Redesigning an antibody against a HIT domain protein

The target was a HIT domain-containing protein from Candidatus Saccharibacteria: MDTRRPNGIGKKYEKYAKNKKHEGEDYNFYDRAMLDNSVIEKFEHFVLVENLFPYQIWDGFEAEKHLLLIPKRFTDTISNFSPAEREEYFEILSKYEAQGFSIYARAAQNVRKTVKHQHTHLIIPNYNRRVHLLFNVTNKILWWRNFSK

The starting antibody Fv had these heavy and light chains: VH: DVQLQESGPSLVKPSQTLSLTCSVTGDSITDYYWSWIRKFPGNRLEYMGYVASDGRTLYNPSLKSRISITRDTSKNQYYLDLNSVTTEDTATYYCANPALNYWGQGTLVTVSA VL: DIVLTQSPATLSVTPGNSVSLSCRASQSIGQRLHWYQQKSHESPRLLIKFASQRLSGIPSRFSGSGSGTDFTLSINSVETEDFGMYFCQQSIRMIPTFGGGTKLEIK

Predicted starting complex, target first:
Amino acid sequence: MDTRRPNGIGKKYEKYAKNKKHEGEDYNFYDRAMLDNSVIEKFEHFVLVENLFPYQIWDGFEAEKHLLLIPKRFTDTISNFSPAEREEYFEILSKYEAQGFSIYARAAQNVRKTVKHQHTHLIIPNYNRRVHLLFNVTNKILWWRNFSK
Amino acid sequence: DVQLQESGPSLVKPSQTLSLTCSVTGDSITDYYWSWIRKFPGNRLEYMGYVASDGRTLYNPSLKSRISITRDTSKNQYYLDLNSVTTEDTATYYCANPALNYWGQGTLVTVSA
Amino acid sequence: DIVLTQSPATLSVTPGNSVSLSCRASQSIGQRLHWYQQKSHESPRLLIKFASQRLSGIPSRFSGSGSGTDFTLSINSVETEDFGMYFCQQSIRMIPTFGGGTKLEIK
Repeated sequence: MDTRRPNGIGKKYEKYAKNKKHEGEDYNFYDRAMLDNSVIEKFEHFVLVENLFPYQIWDGFEAEKHLLLIPKRFTDTISNFSPAEREEYFEILSKYEAQGFSIYARAAQNVRKTVKHQHTHLIIPNYNRRVHLLFNVTNKILWWRNFSK
Repeated sequence: DVQLQESGPSLVKPSQTLSLTCSVTGDSITDYYWSWIRKFPGNRLEYMGYVASDGRTLYNPSLKSRISITRDTSKNQYYLDLNSVTTEDTATYYCANPALNYWGQGTLVTVSA
Repeated sequence: DIVLTQSPATLSVTPGNSVSLSCRASQSIGQRLHWYQQKSHESPRLLIKFASQRLSGIPSRFSGSGSGTDFTLSINSVETEDFGMYFCQQSIRMIPTFGGGTKLEIK
């Protein structure tokens, strides 16, 4: 169950992610972004892209904007970044944090990580649009609602 | 606005190398990925491969041992070499950007003895 | 590989009528399905990307729908300039594949 994508987008993403596994361990997310023409900003070692399957809910609020920061070089963890990559990564994160983006990257061992190529989520929630989910004992979503505050 | 134009021979003999040039105007080829696609008689389209902005390539596995895509950034051109051609390689060849929304006009290459 | 099956192979229509063209994928491709038009002696022209996103400059009579395995290109009130070949293309793989095409011809 994907509580971050409750409006059926999670099912579409699960189908999409399942098909990506047929492309093997060498799947290059930077190449995918370039082939999709989804890059909105290029840096020396990274690209910033719009997420095709954005989260709709983040930290109990509607998500307003959801970007992905992707290294050009294939690597699976931030610990594998070169010194130059680490420096630029921090500069980019600082720039977007200053604009209100929250920063999230799944660990390699996270079972929800569907793309091995390292990527960092940059998300701005709409803090005036709180969202609640109600579940029953079988973890089925009974209803959800946003509140303007 | 970006324009692409294919050039090269219209007739190639079997066992030779088919070599084509794509000339790009309106933008630099070093900023983007660039593709080759071909259309066989009978309207079947086949994506052949691309060259990335950093020079890396990816080829259709059906062509992997025979295909080479290269570029010359000083001429703003990229190239297709297809080795050891047969009559089954007769097709109209297109260059295109990877999103496939800018295509060249196509060039028919006939492979015959 | 992902096989895209287009139907019908040929579709005859009188201008002014509406038509629907089908593309079926051998496995789910989400919304990574794109539609092209190719008129005689011309290069393919991208009409619809990501199943339903019409490109700028494409007439509003063209629309796309579907997700997963079943996709439809609809042309409302076909005009004489619309006759030609129509192809679907998947981009879920790094090396895309195309459908076999539907020929739209005058009845």

The site was mostly helical, with target Tyr30, Met34 and Leu35 lying among the charged Asp31, Arg32 and Asp36. Target Tyr16, Asn19, His22, Glu23 and the strand residue Lys42 extended it. Numbering is sequential along each chain. All structures and outcomes came from computer predictions, and none was measured experimentally.

1. Light Q31L/F50Y made no real difference to the prediction. Light Leu31 met target Phe53, and light Tyr50 added hydrogen bonds to target Asp36. Light Arg93, however, lost its bonds to target Asn19 and Glu23, perhaps cancelling the gain. The starting design stayed.

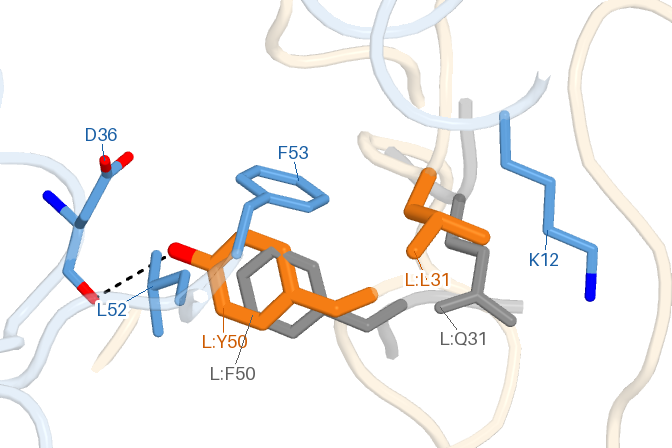
Light Q31L/F50Y, old side chains gray and new ones orange, with target Lys12, Asp36, Leu52 and Phe53 in blue. Dashes in these pictures mark polar contacts in a single prediction; a bond that most other predictions lack is treated as absent in the text.

2. Heavy Y50R with light R32I/S91F was computed to be very unfavorable. Heavy Tyr50 had rested on target Leu35, light Arg32 had paired with target Asp36, and light Ser91 had made a backbone hydrogen bond to target Arg32. The variant could not be placed reliably, leaving the cause unclear.

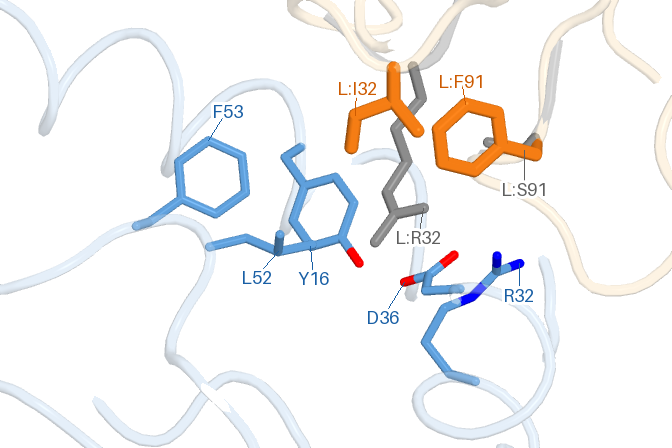
Light R32I/S91F laid onto the earlier pose, near target Tyr16, Arg32 and Asp36.

3. Heavy P98Y with light R32A came out far behind in the prediction. Alanine could not keep the salt bridge to target Asp36 or the hydrogen bond to target Tyr16, and tyrosine may have crowded proline's spot against target Leu35. No dependable structure emerged to show which mattered.

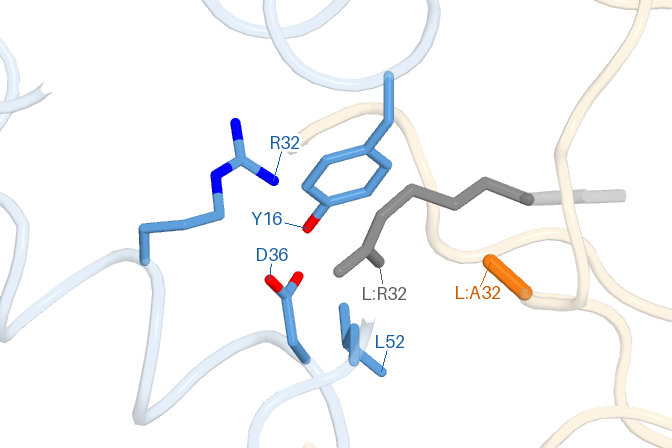
Light R32A near target Tyr16, Arg32 and Asp36.

4. With heavy Y33H and light I92V, the modelled interface improved. The smaller histidine kept tyrosine's hydrogen bond to target Asp31 and its contact with target Met34, while touching target Tyr30 instead of Leu35. Valine traded packing against target Tyr16 and Asn19 for a backbone hydrogen bond to target Arg32. Either could have helped, and both were carried forward.

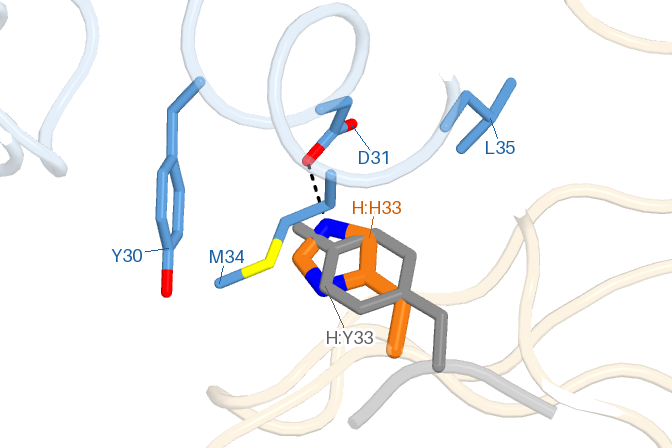
Heavy Y33H among target Tyr30, Asp31, Met34 and Leu35.

5. Heavy Y32D/P98L gave a better predicted binder, which became the best design so far. Heavy position 32 switched from target Lys42 to Met34, and heavy Leu98 reached both target Met34 and Leu35, where proline had met only the latter. Fuller coverage of this hydrophobic patch was a plausible reason.

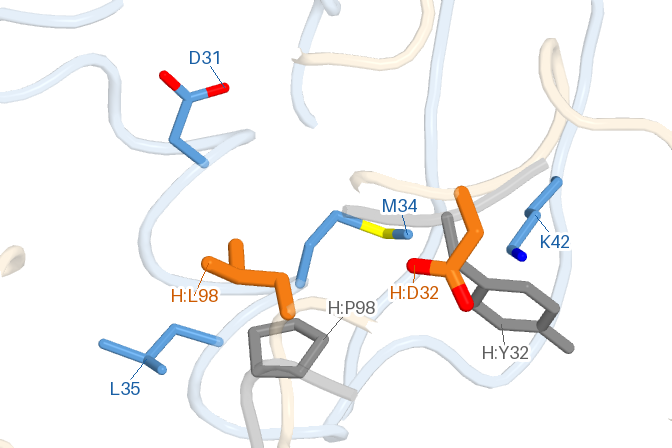
Heavy Y32D/P98L with target Met34, Leu35 and Lys42.

6. Heavy D31Y/R56K made the modelled interface deteriorate sharply. Heavy Tyr31 lay against target Lys42, Phe43 and Glu44, replacing a backbone hydrogen bond to that lysine. Heavy Lys56 lost arginine's salt bridge to target Asp31 despite keeping the charge, and the antibody shifted. Heavy Tyr50 also lost its hydrogen bond to that aspartate, suggesting a disrupted anchor.

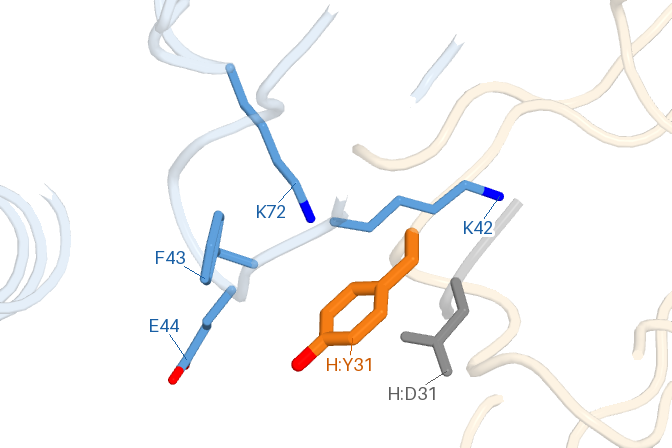
Heavy D31Y beside target Lys42, Phe43 and Glu44.

7. Heavy A99L with light S91N came out level in the prediction and was not kept. Both new side chains touched target Leu35, but heavy position 99 left target Asn37 and heavy Asp32 left target Met34. Packing seemed merely to have been redistributed.

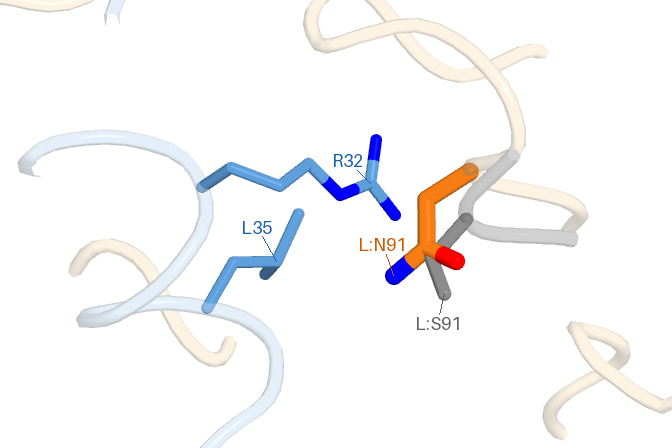
Light S91N with target Arg32 and Leu35.

8. Heavy S53I/A99D was a much poorer predicted binder. Isoleucine touched target Tyr30 and Lys72 but could not keep serine's hydrogen bond to the tyrosine. Aspartate gave up alanine's contact with target Asn37 and only grazed target Met34 and Leu35, probably poor company for a charge.

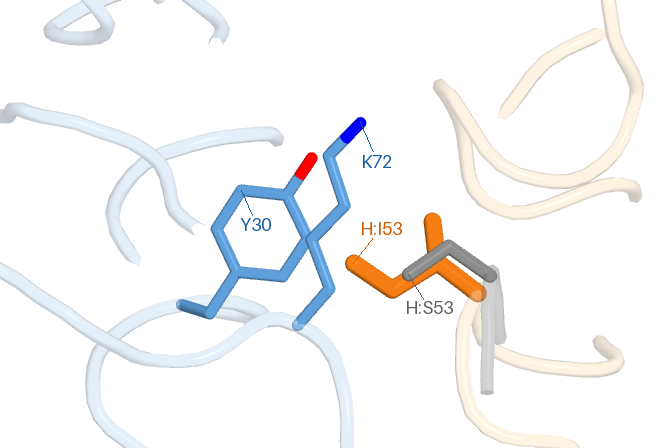
Heavy S53I near target Tyr30 and Lys72, with the old binder laid onto the new pose.

9. Heavy Y50H with light Q27H left the prediction essentially unchanged and was set aside. Light position 27 had no lasting target contact before or after. Heavy His50 lost tyrosine's hydrogen bond to target Asp31, so that bond appeared dispensable here.

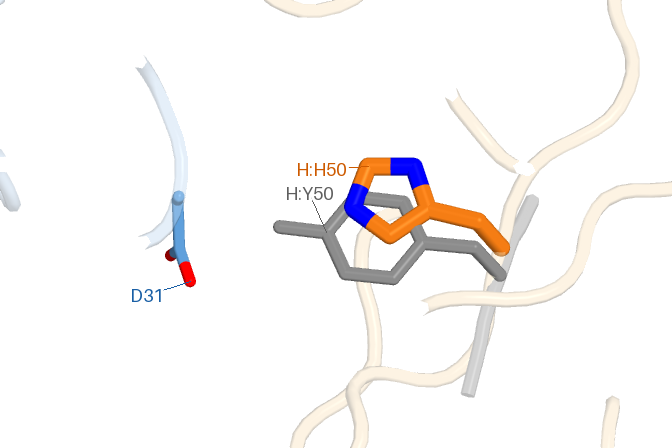
Heavy Y50H and target Asp31.

10. Heavy D32Y/A52N with light R93Y was computed to be unfavorable. Heavy position 32 still touched target Met34, heavy Asn52 gained a hydrogen bond to target Asp31, and light position 93 remained at the fringe. The contacts did not explain this round's decline.

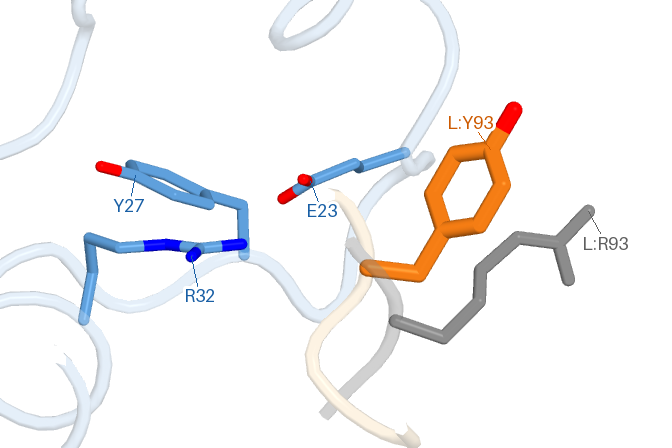
Light R93Y near target Glu23, Tyr27 and Arg32.

11. Heavy S53D with light R32Y roughly tied the best design so far in the prediction and was not adopted. Aspartate preserved serine's hydrogen bond to target Tyr30. Light Tyr32 settled against target Tyr16 and Leu52, losing the salt bridge to target Asp36 but also removing a positive charge beside target Arg32. Those effects may have balanced.

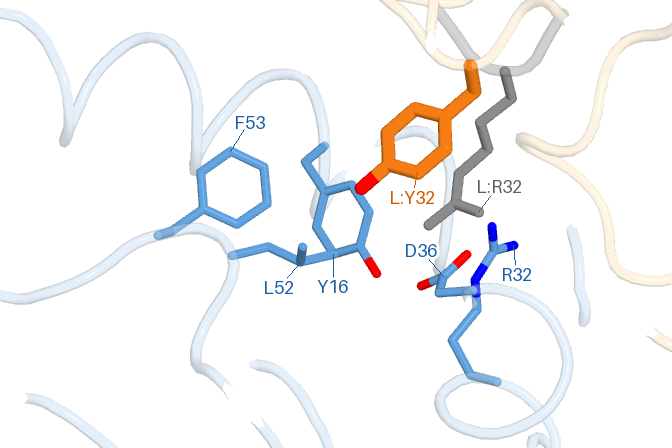
Light R32Y among target Tyr16, Arg32, Asp36 and Leu52.

12. Heavy L98I with light S91T/V92R came out ahead in the prediction, and all three were carried forward. Isoleucine still covered target Met34 and Leu35. Threonine, with its extra methyl, reached target Leu35, and the long arginine hydrogen-bonded to target Asn19. Both light positions kept their backbone bonds to target Arg32, so the gain may have come from extending an intact interface.

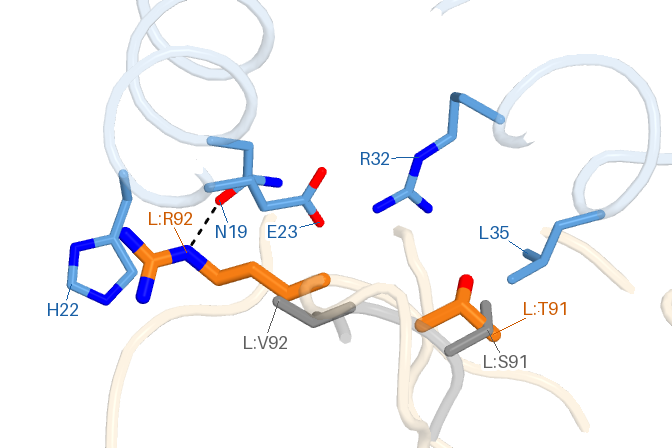
Light S91T/V92R with target Asn19, Arg32 and Leu35.

13. With heavy Y50F and light F50W, the modelled interface deteriorated. Lacking the hydroxyl, heavy Phe50 only brushed target Asp31, while light Trp50 added a bond to target Asp36's backbone. Light Arg92 exchanged its hydrogen bond to target Asn19 for a salt bridge with target Glu23. Given round 9, the missing hydroxyl alone was a doubtful explanation.

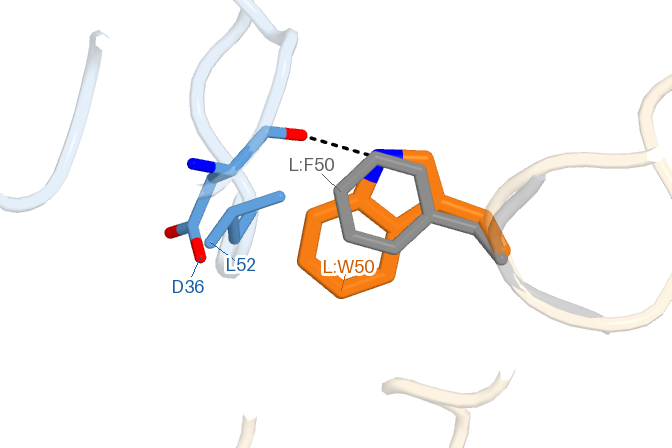
Light F50W near target Asp36 and Leu52, with the old binder laid onto the new pose.

14. Heavy S53N with light I29L was computed to be about neutral and was dropped. Asparagine, like serine and aspartate, hydrogen-bonded to target Tyr30, and light position 29 stayed out of steady contact. Light Arg92 lost its bond to target Asn19 with no evident net cost.

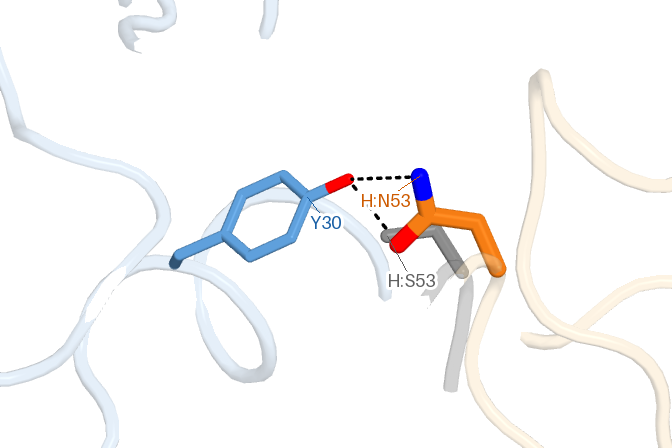
Heavy S53N beside target Tyr30.

15. Heavy D32K/Y50S fell far behind in the prediction. The substitutions reversed a charge beside target Met34 and removed a ring that had rested on target Asp31. With the variant's placement uncertain, neither could be singled out.

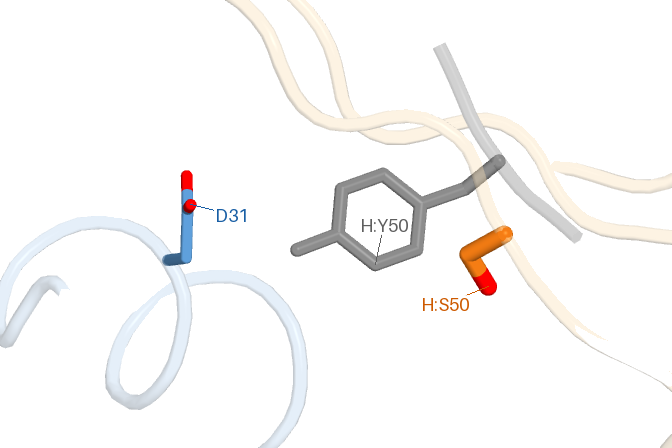
Heavy Y50S and target Asp31.

The overall best came from round 12. It carried heavy Y32D/Y33H/P98I and light S91T/I92R, and was a far better predicted binder than the start.

Its sequences were: VH: DVQLQESGPSLVKPSQTLSLTCSVTGDSITDDHWSWIRKFPGNRLEYMGYVASDGRTLYNPSLKSRISITRDTSKNQYYLDLNSVTTEDTATYYCANIALNYWGQGTLVTVSA VL: DIVLTQSPATLSVTPGNSVSLSCRASQSIGQRLHWYQQKSHESPRLLIKFASQRLSGIPSRFSGSGSGTDFTLSINSVETEDFGMYFCQQTRRMIPTFGGGTKLEIK

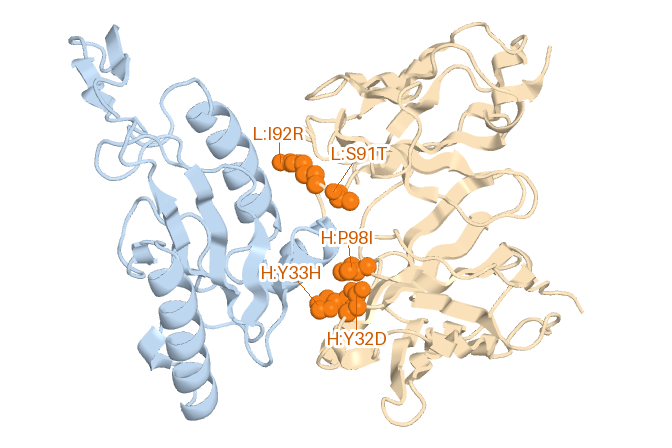
The final complex, target pale blue and binder pale orange, with substituted side chains as orange spheres.

The predictions favored covering target Met34 and Leu35 with a branched hydrophobic residue at heavy 98, flanked by heavy Asp32 and light Thr91 and Met94. They favored polar partners for target Asp31, namely heavy His33, Tyr50 and Arg56, and a small hydrogen-bonding residue at heavy 53 for target Tyr30. Light 91 and 92 held target Arg32 through backbone bonds, with light Arg92 also reaching target Asn19.

The changes to avoid, each tested only in combination, were nonaromatic residues at heavy 50, aliphatic ones at light 32, tyrosine at heavy 98, and the heavy pairs D31Y/R56K and S53I/A99D. Extra hydrogen bonds to target Asp36 from light 50 brought no predicted gain in the combinations tried.